Mutational analysis of a nanobody designed against a DUF968 domain-containing protein

The target is a DUF968 domain-containing protein, or one domain of it: MTVISKFAYVRSRELLDAIKTLPCQCCGAAGPSDPAHSNQSVHGKGKSIKASDVFVAALCRTCHRLIDQGSRLSREERVAIWTAAWRSTVRELLRRGIWPTQIPVPDTRVFN

The starting binder is a nanobody, numbered sequentially rather than by an antibody scheme: EVQLVESGGGLVQPGGSLTLSCAASGSFGIPFFMAWYRQAPGKKRELVAGILGTGEGDYMDSVKGRFTISRDNAKNSVYLQMNSLRAEDTAVYYCAARTTEGGRLSAYWGQGTLVTVSS

This is the structural model for those sequences.
Amino acid sequence: MTVISKFAYVRSRELLDAIKTLPCQCCGAAGPSDPAHSNQSVHGKGKSIKASDVFVAALCRTCHRLIDQGSRLSREERVAIWTAAWRSTVRELLRRGIWPTQIPVPDTRVFN
Amino acid sequence: EVQLVESGGGLVQPGGSLTLSCAASGSFGIPFFMAWYRQAPGKKRELVAGILGTGEGDYMDSVKGRFTISRDNAKNSVYLQMNSLRAEDTAVYYCAARTTEGGRLSAYWGQGTLVTVSS
Repeated sequence: MTVISKFAYVRSRELLDAIKTLPCQCCGAAGPSDPAHSNQSVHGKGKSIKASDVFVAALCRTCHRLIDQGSRLSREERVAIWTAAWRSTVRELLRRGIWPTQIPVPDTRVFN
Repeated sequence: EVQLVESGGGLVQPGGSLTLSCAASGSFGIPFFMAWYRQAPGKKRELVAGILGTGEGDYMDSVKGRFTISRDNAKNSVYLQMNSLRAEDTAVYYCAARTTEGGRLSAYWGQGTLVTVSS
């Protein structure tokens, strides 16, 4: 079942700017982080279309490269790593109180 | 030299529970990612669950809600709590760790622990 929701096709500079202020949610390296969009079609990714901005993980350049281009990581590992980092990103933005108020917060337990 | 050692496998009835443990011997820093894989007879090894150093994890669909991965970074240990076990969960379970040193990925594997779910 494909989730069609109010989270599809969100584009928010404010959200991406907030994500950049976080340390890497994969390895913990100090910021600024890259906003790393999901590579999964269930999150709105197409060949020439980025996933919704609510499906973005805060990653340092090294971790971003590893999950996008890491030949030593399986696809399943890259997906698992990104998904865990995304959950941490949403949680940390909420903890810091910097999730934009007009952007709906995804339930990270549903969009695995 | 680093070694990962699994324990906690065994025979259990359907609906039962087991906790798998994996401890690192030797010295490496905190892995950015630790995971449990499993391999059933005649099948390819598959990722069951993974967990970042921050404590956030992810699961394959068939185990969500039944399995919980956790880690203790002070001990470089990872655990898999398996509840509501089913016959299809029968497999050799492998611990894995992924580290990066100077931007280079290193991969470590345990020897495996057998889990059999049978009445």

All structures and outcomes below are computed predictions, and none comes from a laboratory measurement.

(1) The mutation F33I, in the binder's CDR1, is predicted to impair binding severely. In the starting design, the ring of F33 rests against E77 and I81 on a target helix. The isoleucine variant cannot be placed reliably on the target, so its contacts are unknown. A shorter, branched side chain may fail to supply packing on which this particular interface depends. The starting design remains the incumbent, the best design so far.

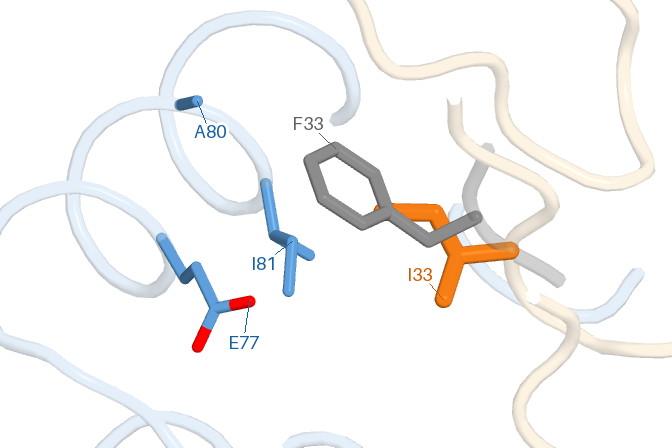
Binder mutation F33I, with the old side chain in gray, the new one in orange and target residues E77, A80 and I81 in blue. Only one of the repeated predictions is pictured each time, with dashes for its possible hydrogen bonds; the text follows the consensus of the predictions, so the two can differ.

(2) Combining T54N and D58R in CDR2 leaves predicted affinity about level. Binder T54 only grazes target Q25 and S88, whereas asparagine forms a hydrogen bond to S88. Arginine at position 58 keeps the aspartate's packing against target A80 and T83 but gives up its salt bridge to R87. The gain and loss may cancel, or both may be minor. Neither mutation is kept.

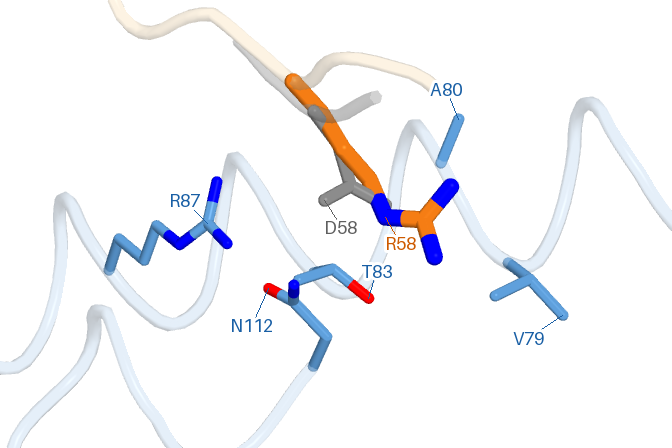
D58R beside target residues A80, T83 and R87.

(3) The variant carrying L52Y in CDR2 and R98T in CDR3 ranks far worse than the incumbent and is discarded. Binder L52 normally sits among target C26, I81, A84 and A85, while R98 lies against target L73 and pairs with the charge of E77. No dependable binding arrangement emerges after the change. Tyrosine may be too bulky for the leucine's site, and threonine cannot form a salt bridge, but the two effects cannot be separated.

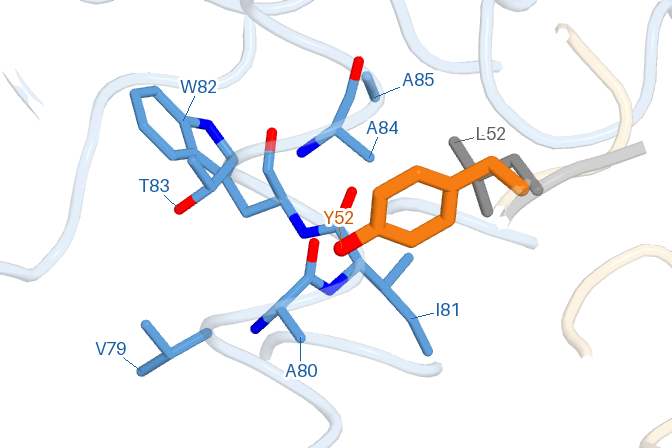
L52Y, with the variant superposed on the earlier design's pose, near target residues A80, I81, A84 and A85.

(4) With T54V alone, predicted affinity rises. Valine is close to threonine in shape but has a methyl group in place of the hydroxyl, and it turns a glancing contact into packing against Q25 and C26 in a target loop. The backbones of binder V54 and G53 also gain hydrogen bonds to the backbone of C26. The nonpolar side chain plausibly lets CDR2 settle close enough for the main chains to pair. This variant becomes the incumbent.

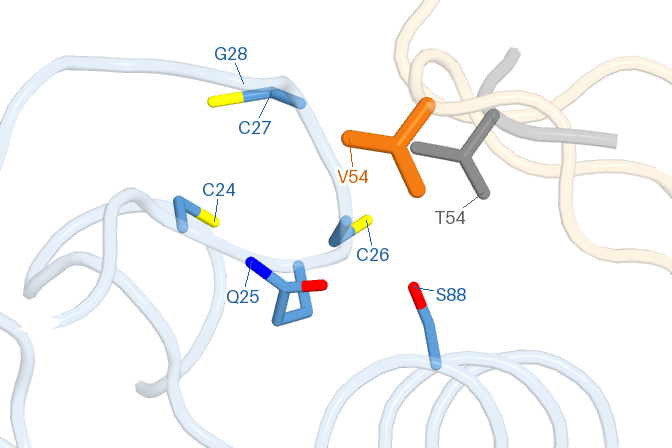
T54V with target residues C24 to G28 and S88.

(5) T100N, in CDR3, is predicted to diminish binding and is not retained. Both threonine and asparagine merely brush target T62 and L66, so the local contacts do not explain the result. Elsewhere, binder R98 gains a hydrogen bond to the backbone of target R72, while binder F33 and L47 lose their packing against target E77. The cost may therefore be indirect.

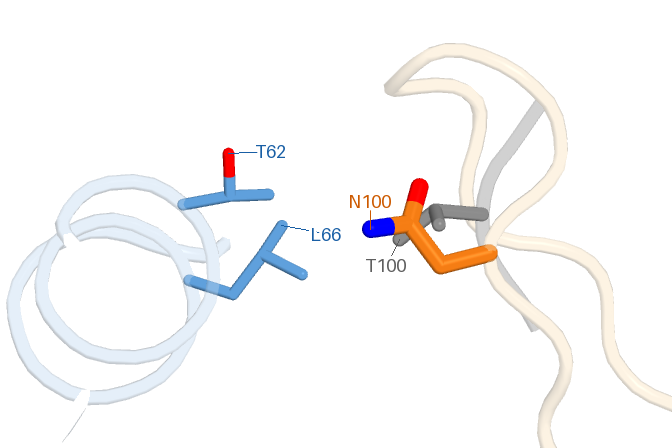
T100N next to target residues T62 and L66.

(6) Predicted affinity falls sharply with R98Y. The tyrosine lies against target L73, E77 and I81 and forms a hydrogen bond to E77, but the arginine's salt bridge is gone and the binder shifts. Binder F32 and F33 gain contact with target I81 and A80, respectively. Meanwhile, target E77 loses the packing of F33 and the hydrogen bond from framework Y37, and framework L47 leaves target E76. A rigid, neutral ring appears to be a poor substitute for a flexible cation here, and the incumbent stands.

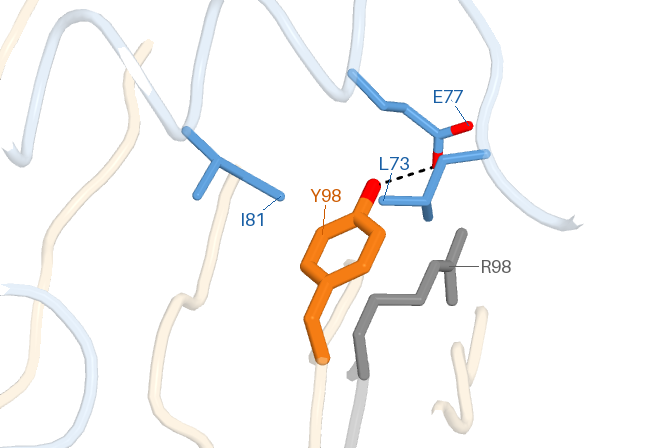
R98Y among target residues L73, E77 and I81.

(7) F33I, now made in the design carrying V54, is again far inferior by the score and is rejected. Where phenylalanine covers target E77 and I81, isoleucine leaves the binder without a trustworthy placement. The added CDR2 contacts with the target loop seem unable to compensate.

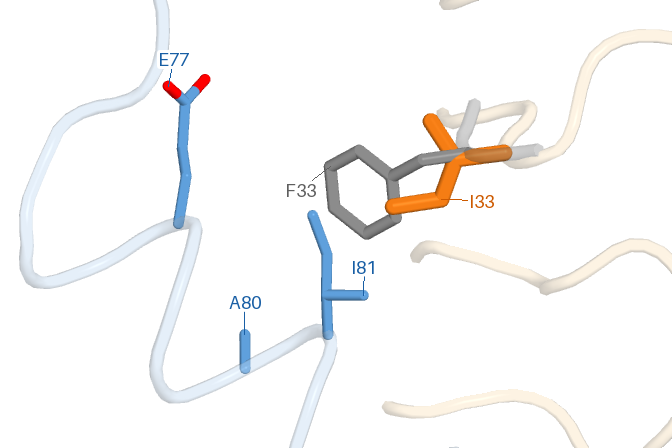
F33I shown with target residues E77, A80 and I81.

(8) R98G ranks far worse than the incumbent, which is retained. Glycine removes the side chain that contacts target L73 and neutralizes E77, and the complex is no longer modelled with confidence. Added flexibility in CDR3 may contribute, although the loss shared with the tyrosine variant is the positive charge.

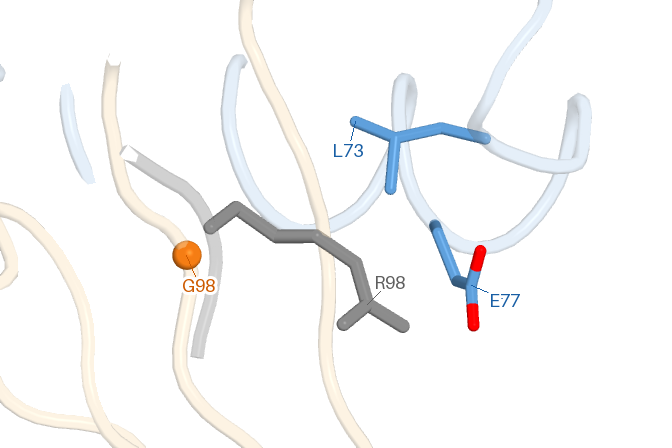
R98G near target residues L73 and E77.

(9) The conservative mutation R98K is predicted to impair binding, so arginine stays. Lysine preserves the salt bridge to target E77 and forms a hydrogen bond to the backbone of R72, but it no longer lies against L73. Binder F33 also loses contact with target E77, while binder V54 gains contact with target C27. The penalty is smaller than for tyrosine or glycine, which suggests that charge supplies much of what this position needs and that the longer, flat-ended arginine adds a better fit.

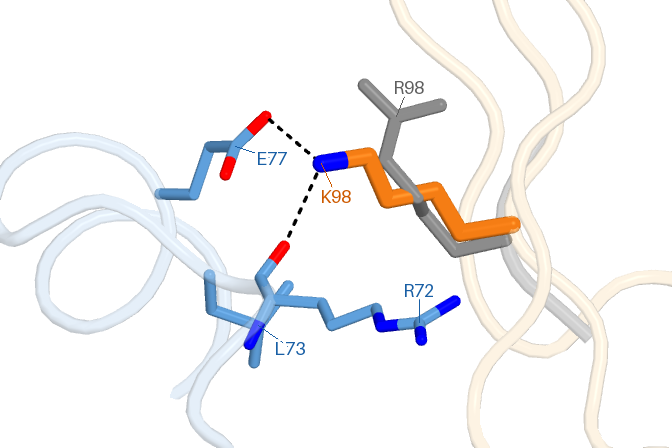
R98K with target residues R72, L73 and E77.

(10) When G53K in CDR2 is paired with R104L in CDR3, predicted affinity falls. Binder K53 keeps the main-chain hydrogen bond to target C26 and adds packing against C27, while position 104 has no persistent target contact in either form. As with T100N, binder R98 gains a hydrogen bond to the target R72 backbone, and binder F33 and L47 withdraw from target E77. Looser packing around E77 may be the cost, but it cannot be assigned to either mutation. Both are dropped.

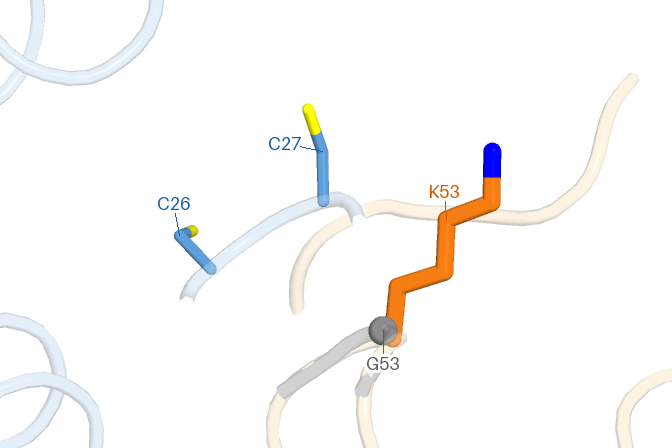
G53K beside target residues C26 and C27.

(11) E56L, in CDR2, is predicted to diminish binding greatly. The glutamate runs along target A84, R87 and S88 and ends in a salt bridge with R91. Leucine retains only the contacts with R87 and S88. The binder also loses V54 packing against target C26 and the hydrogen bond from its G57 backbone to target R87, although its Y59 gains contact with target F111. Leucine seems to lack the reach and polar tip suited to this arginine-bearing stretch of helix, and the incumbent is unchanged.

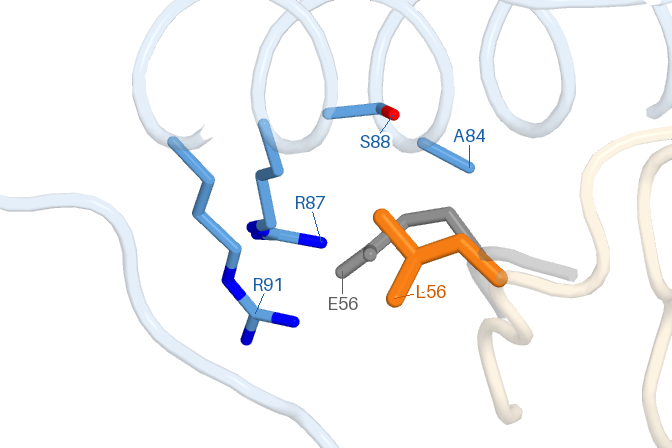
E56L alongside target residues A84, R87, S88 and R91.

(12) Together, P31I in CDR1 and D58F in CDR2 are predicted to boost binding. Phenylalanine gives up the aspartate's contact with target T83 and its salt bridge to R87, and instead covers the nonpolar patch of A80, I81 and A84. Target R87 now pairs with binder E56. Binder I31 only skims target C27, where proline had no stable contact, but its neighbors engage more fully: I30 meets target C27, and F32 reaches target C63 and I67. Some packing is lost, between binder F33, L47 and E56 and target E77, E76 and R87, respectively. Better hydrophobic burial and a CDR1 freed from proline's constraint could both contribute. The double mutant becomes the incumbent.

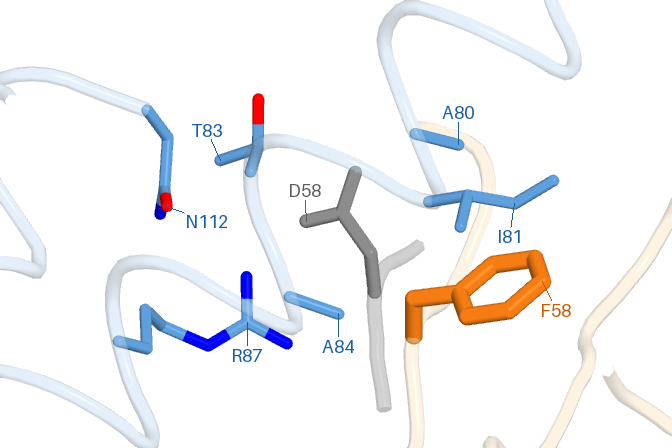
D58F with target residues A80, I81, T83, A84 and R87.

(13) The variant with F33N and E56Y ranks about level with the new incumbent and is not adopted. Binder F33, now resting on target L73 and I81, gives way to an asparagine that scarcely reaches I81. Tyrosine at position 56 replaces the salt bridges with packing along target A84, R87, S88 and R91. Binder G57 and R98 lose their hydrogen bonds to target R87 and R72, respectively, and R98 regains contact with target L73. The long, polar-tipped tyrosine may stand in for glutamate, and the wider contacts of binder F32 and F58 may make F33 less necessary, though this pairing isolates neither effect.

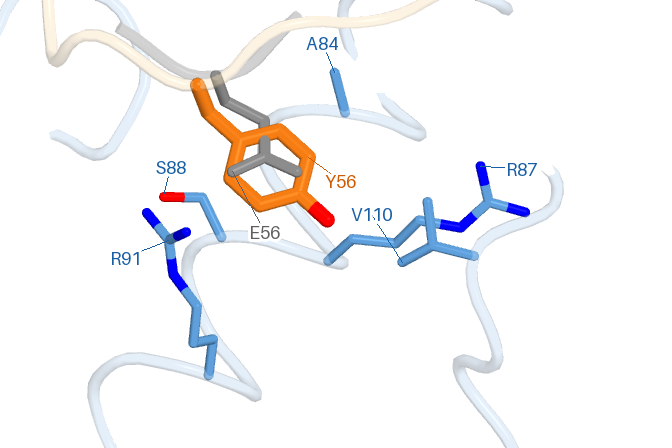
E56Y near target residues A84, R87, S88 and R91.

(14) I30T in CDR1 and S106F in CDR3 together make no appreciable difference to predicted affinity. Threonine contacts target C27 as isoleucine does, suggesting that a smaller branched residue suffices there. Position 106 makes no lasting contact with the target as either serine or phenylalanine. The incumbent is kept.

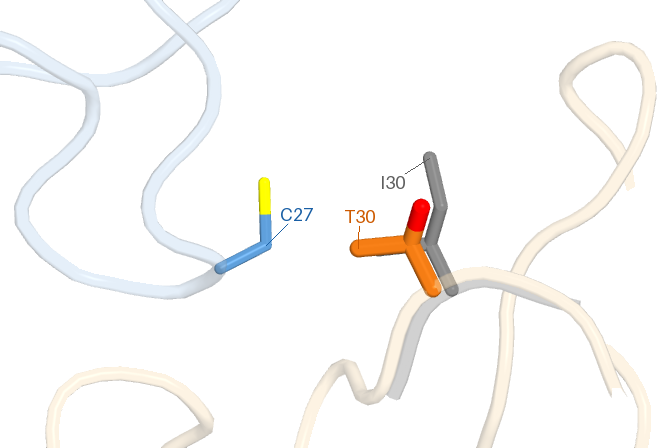
I30T next to target residue C27.

(15) With G57T in CDR2, predicted affinity holds steady, and the mutation is not carried forward. This binder position forms its hydrogen bond to target R87 through the backbone, and the bond survives the addition of a side chain.

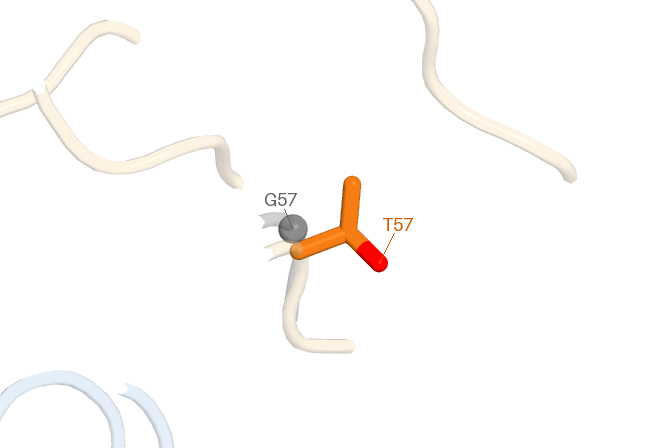
G57T, with no target residue near enough to be drawn.

(16) Pairing M34S in CDR1 with G57T also ranks about the same as the incumbent, which stays. Neither methionine nor serine at position 34 engages the target consistently, and binder T57 again keeps the backbone hydrogen bond to target R87. The unchanged contacts fit the unchanged outcome.

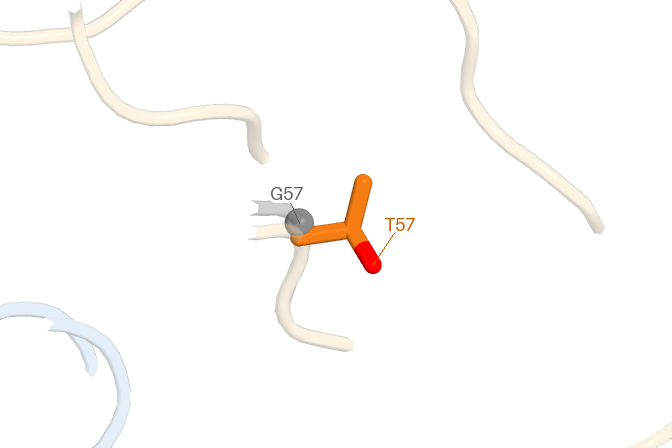
G57T in the double mutant, with no target residue within drawing range.

(17) G57N is predicted neither to improve nor to impair binding, and glycine is retained. Asparagine makes the same backbone hydrogen bond to target R87. Since glycine, threonine and asparagine behave alike, the contact appears to depend little on the side chain or on glycine's unusual flexibility.

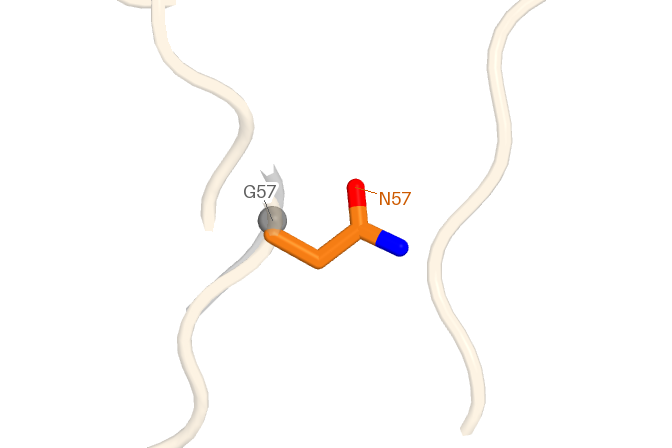
G57N, without any target residue close enough to show.

(18) The charge reversal E56R is inferior by the score and is set aside. Arginine still lies against target A84 and S88, but the salt bridges to R87 and R91 disappear and its positive charge sits close to that of R91. The hydrogen bond from binder G57 to target R87 is also lost. Because the tyrosine variant loses these same bonds without a net penalty, repulsion and reduced packing are the likelier causes.

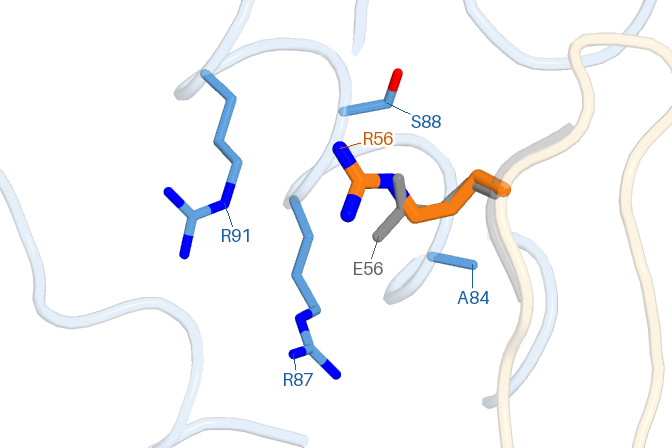
E56R among target residues A84, R87, S88 and R91.

(19) Predicted affinity falls with F58V, and phenylalanine is kept. Valine touches target A80 but does not reach I81 or A84. In CDR1, binder I30 loses target C27, and F32 exchanges target C63 and I67 for C27, while in CDR3, R98 regains target L73. Since binder I31 is still present, the comparison suggests that the large ring matters in itself, both covering the helix and helping to hold CDR1 in position.

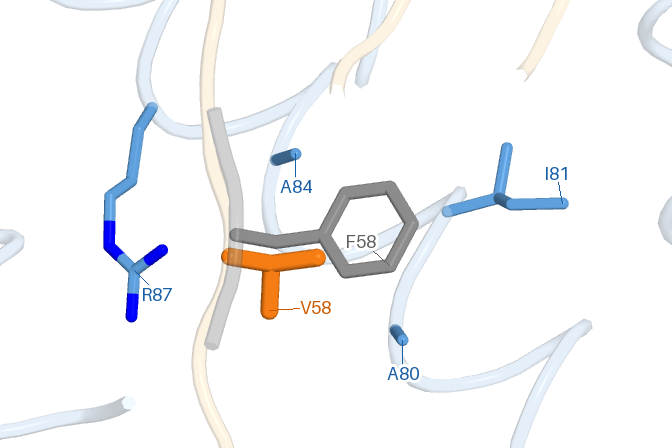
F58V beside target residues A80, I81, A84 and R87.

The best design overall is variant 12, which carries P31I, T54V and D58F. It ranks far better than the starting design, and its interface is predicted with confidence. Its sequence is: EVQLVESGGGLVQPGGSLTLSCAASGSFGIIFFMAWYRQAPGKKRELVAGILGVGEGFYMDSVKGRFTISRDNAKNSVYLQMNSLRAEDTAVYYCAARTTEGGRLSAYWGQGTLVTVSS

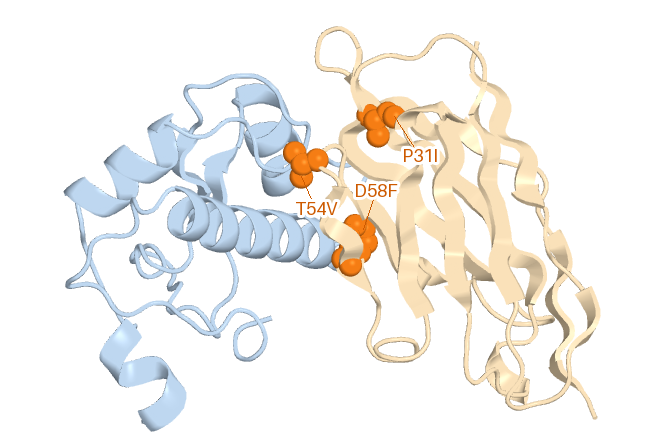
The final complex, with the target in pale blue, the binder in pale orange and the side chains that differ from the start as orange spheres.

Against this target, the predictions favor a binder that covers the nonpolar surface running from the C26 loop to the helix bearing A80, I81 and A84. Binder F32 contacts target C26, C63, L66, I67, L73 and I81, and binder L52 spans loop and helix. Position 58 is best served by a large aromatic residue. Position 54 favors a small nonpolar one, with the backbones of binder residues 53 and 54 bonded to that of target C26.

Complementary charges flank this core. Target E77 is best met by arginine at binder position 98, supported by framework Y37 and L47. Target R87 and R91 suit glutamate at position 56, although tyrosine is tolerated alongside F33N. Binder positions 30, 34, 57 and 106 accept the mutations tried with little predicted effect.

The predictions disfavor removing the positive charge at binder position 98, placing leucine or arginine at 56, shrinking F58 to valine and introducing asparagine at 100. Isoleucine at 33 is strongly disfavored in both designs tested, each of which lacks I31 and F58. A new contact is not sufficient in itself, since several inferior variants gain one while losing interactions around target E77 or the C26 loop.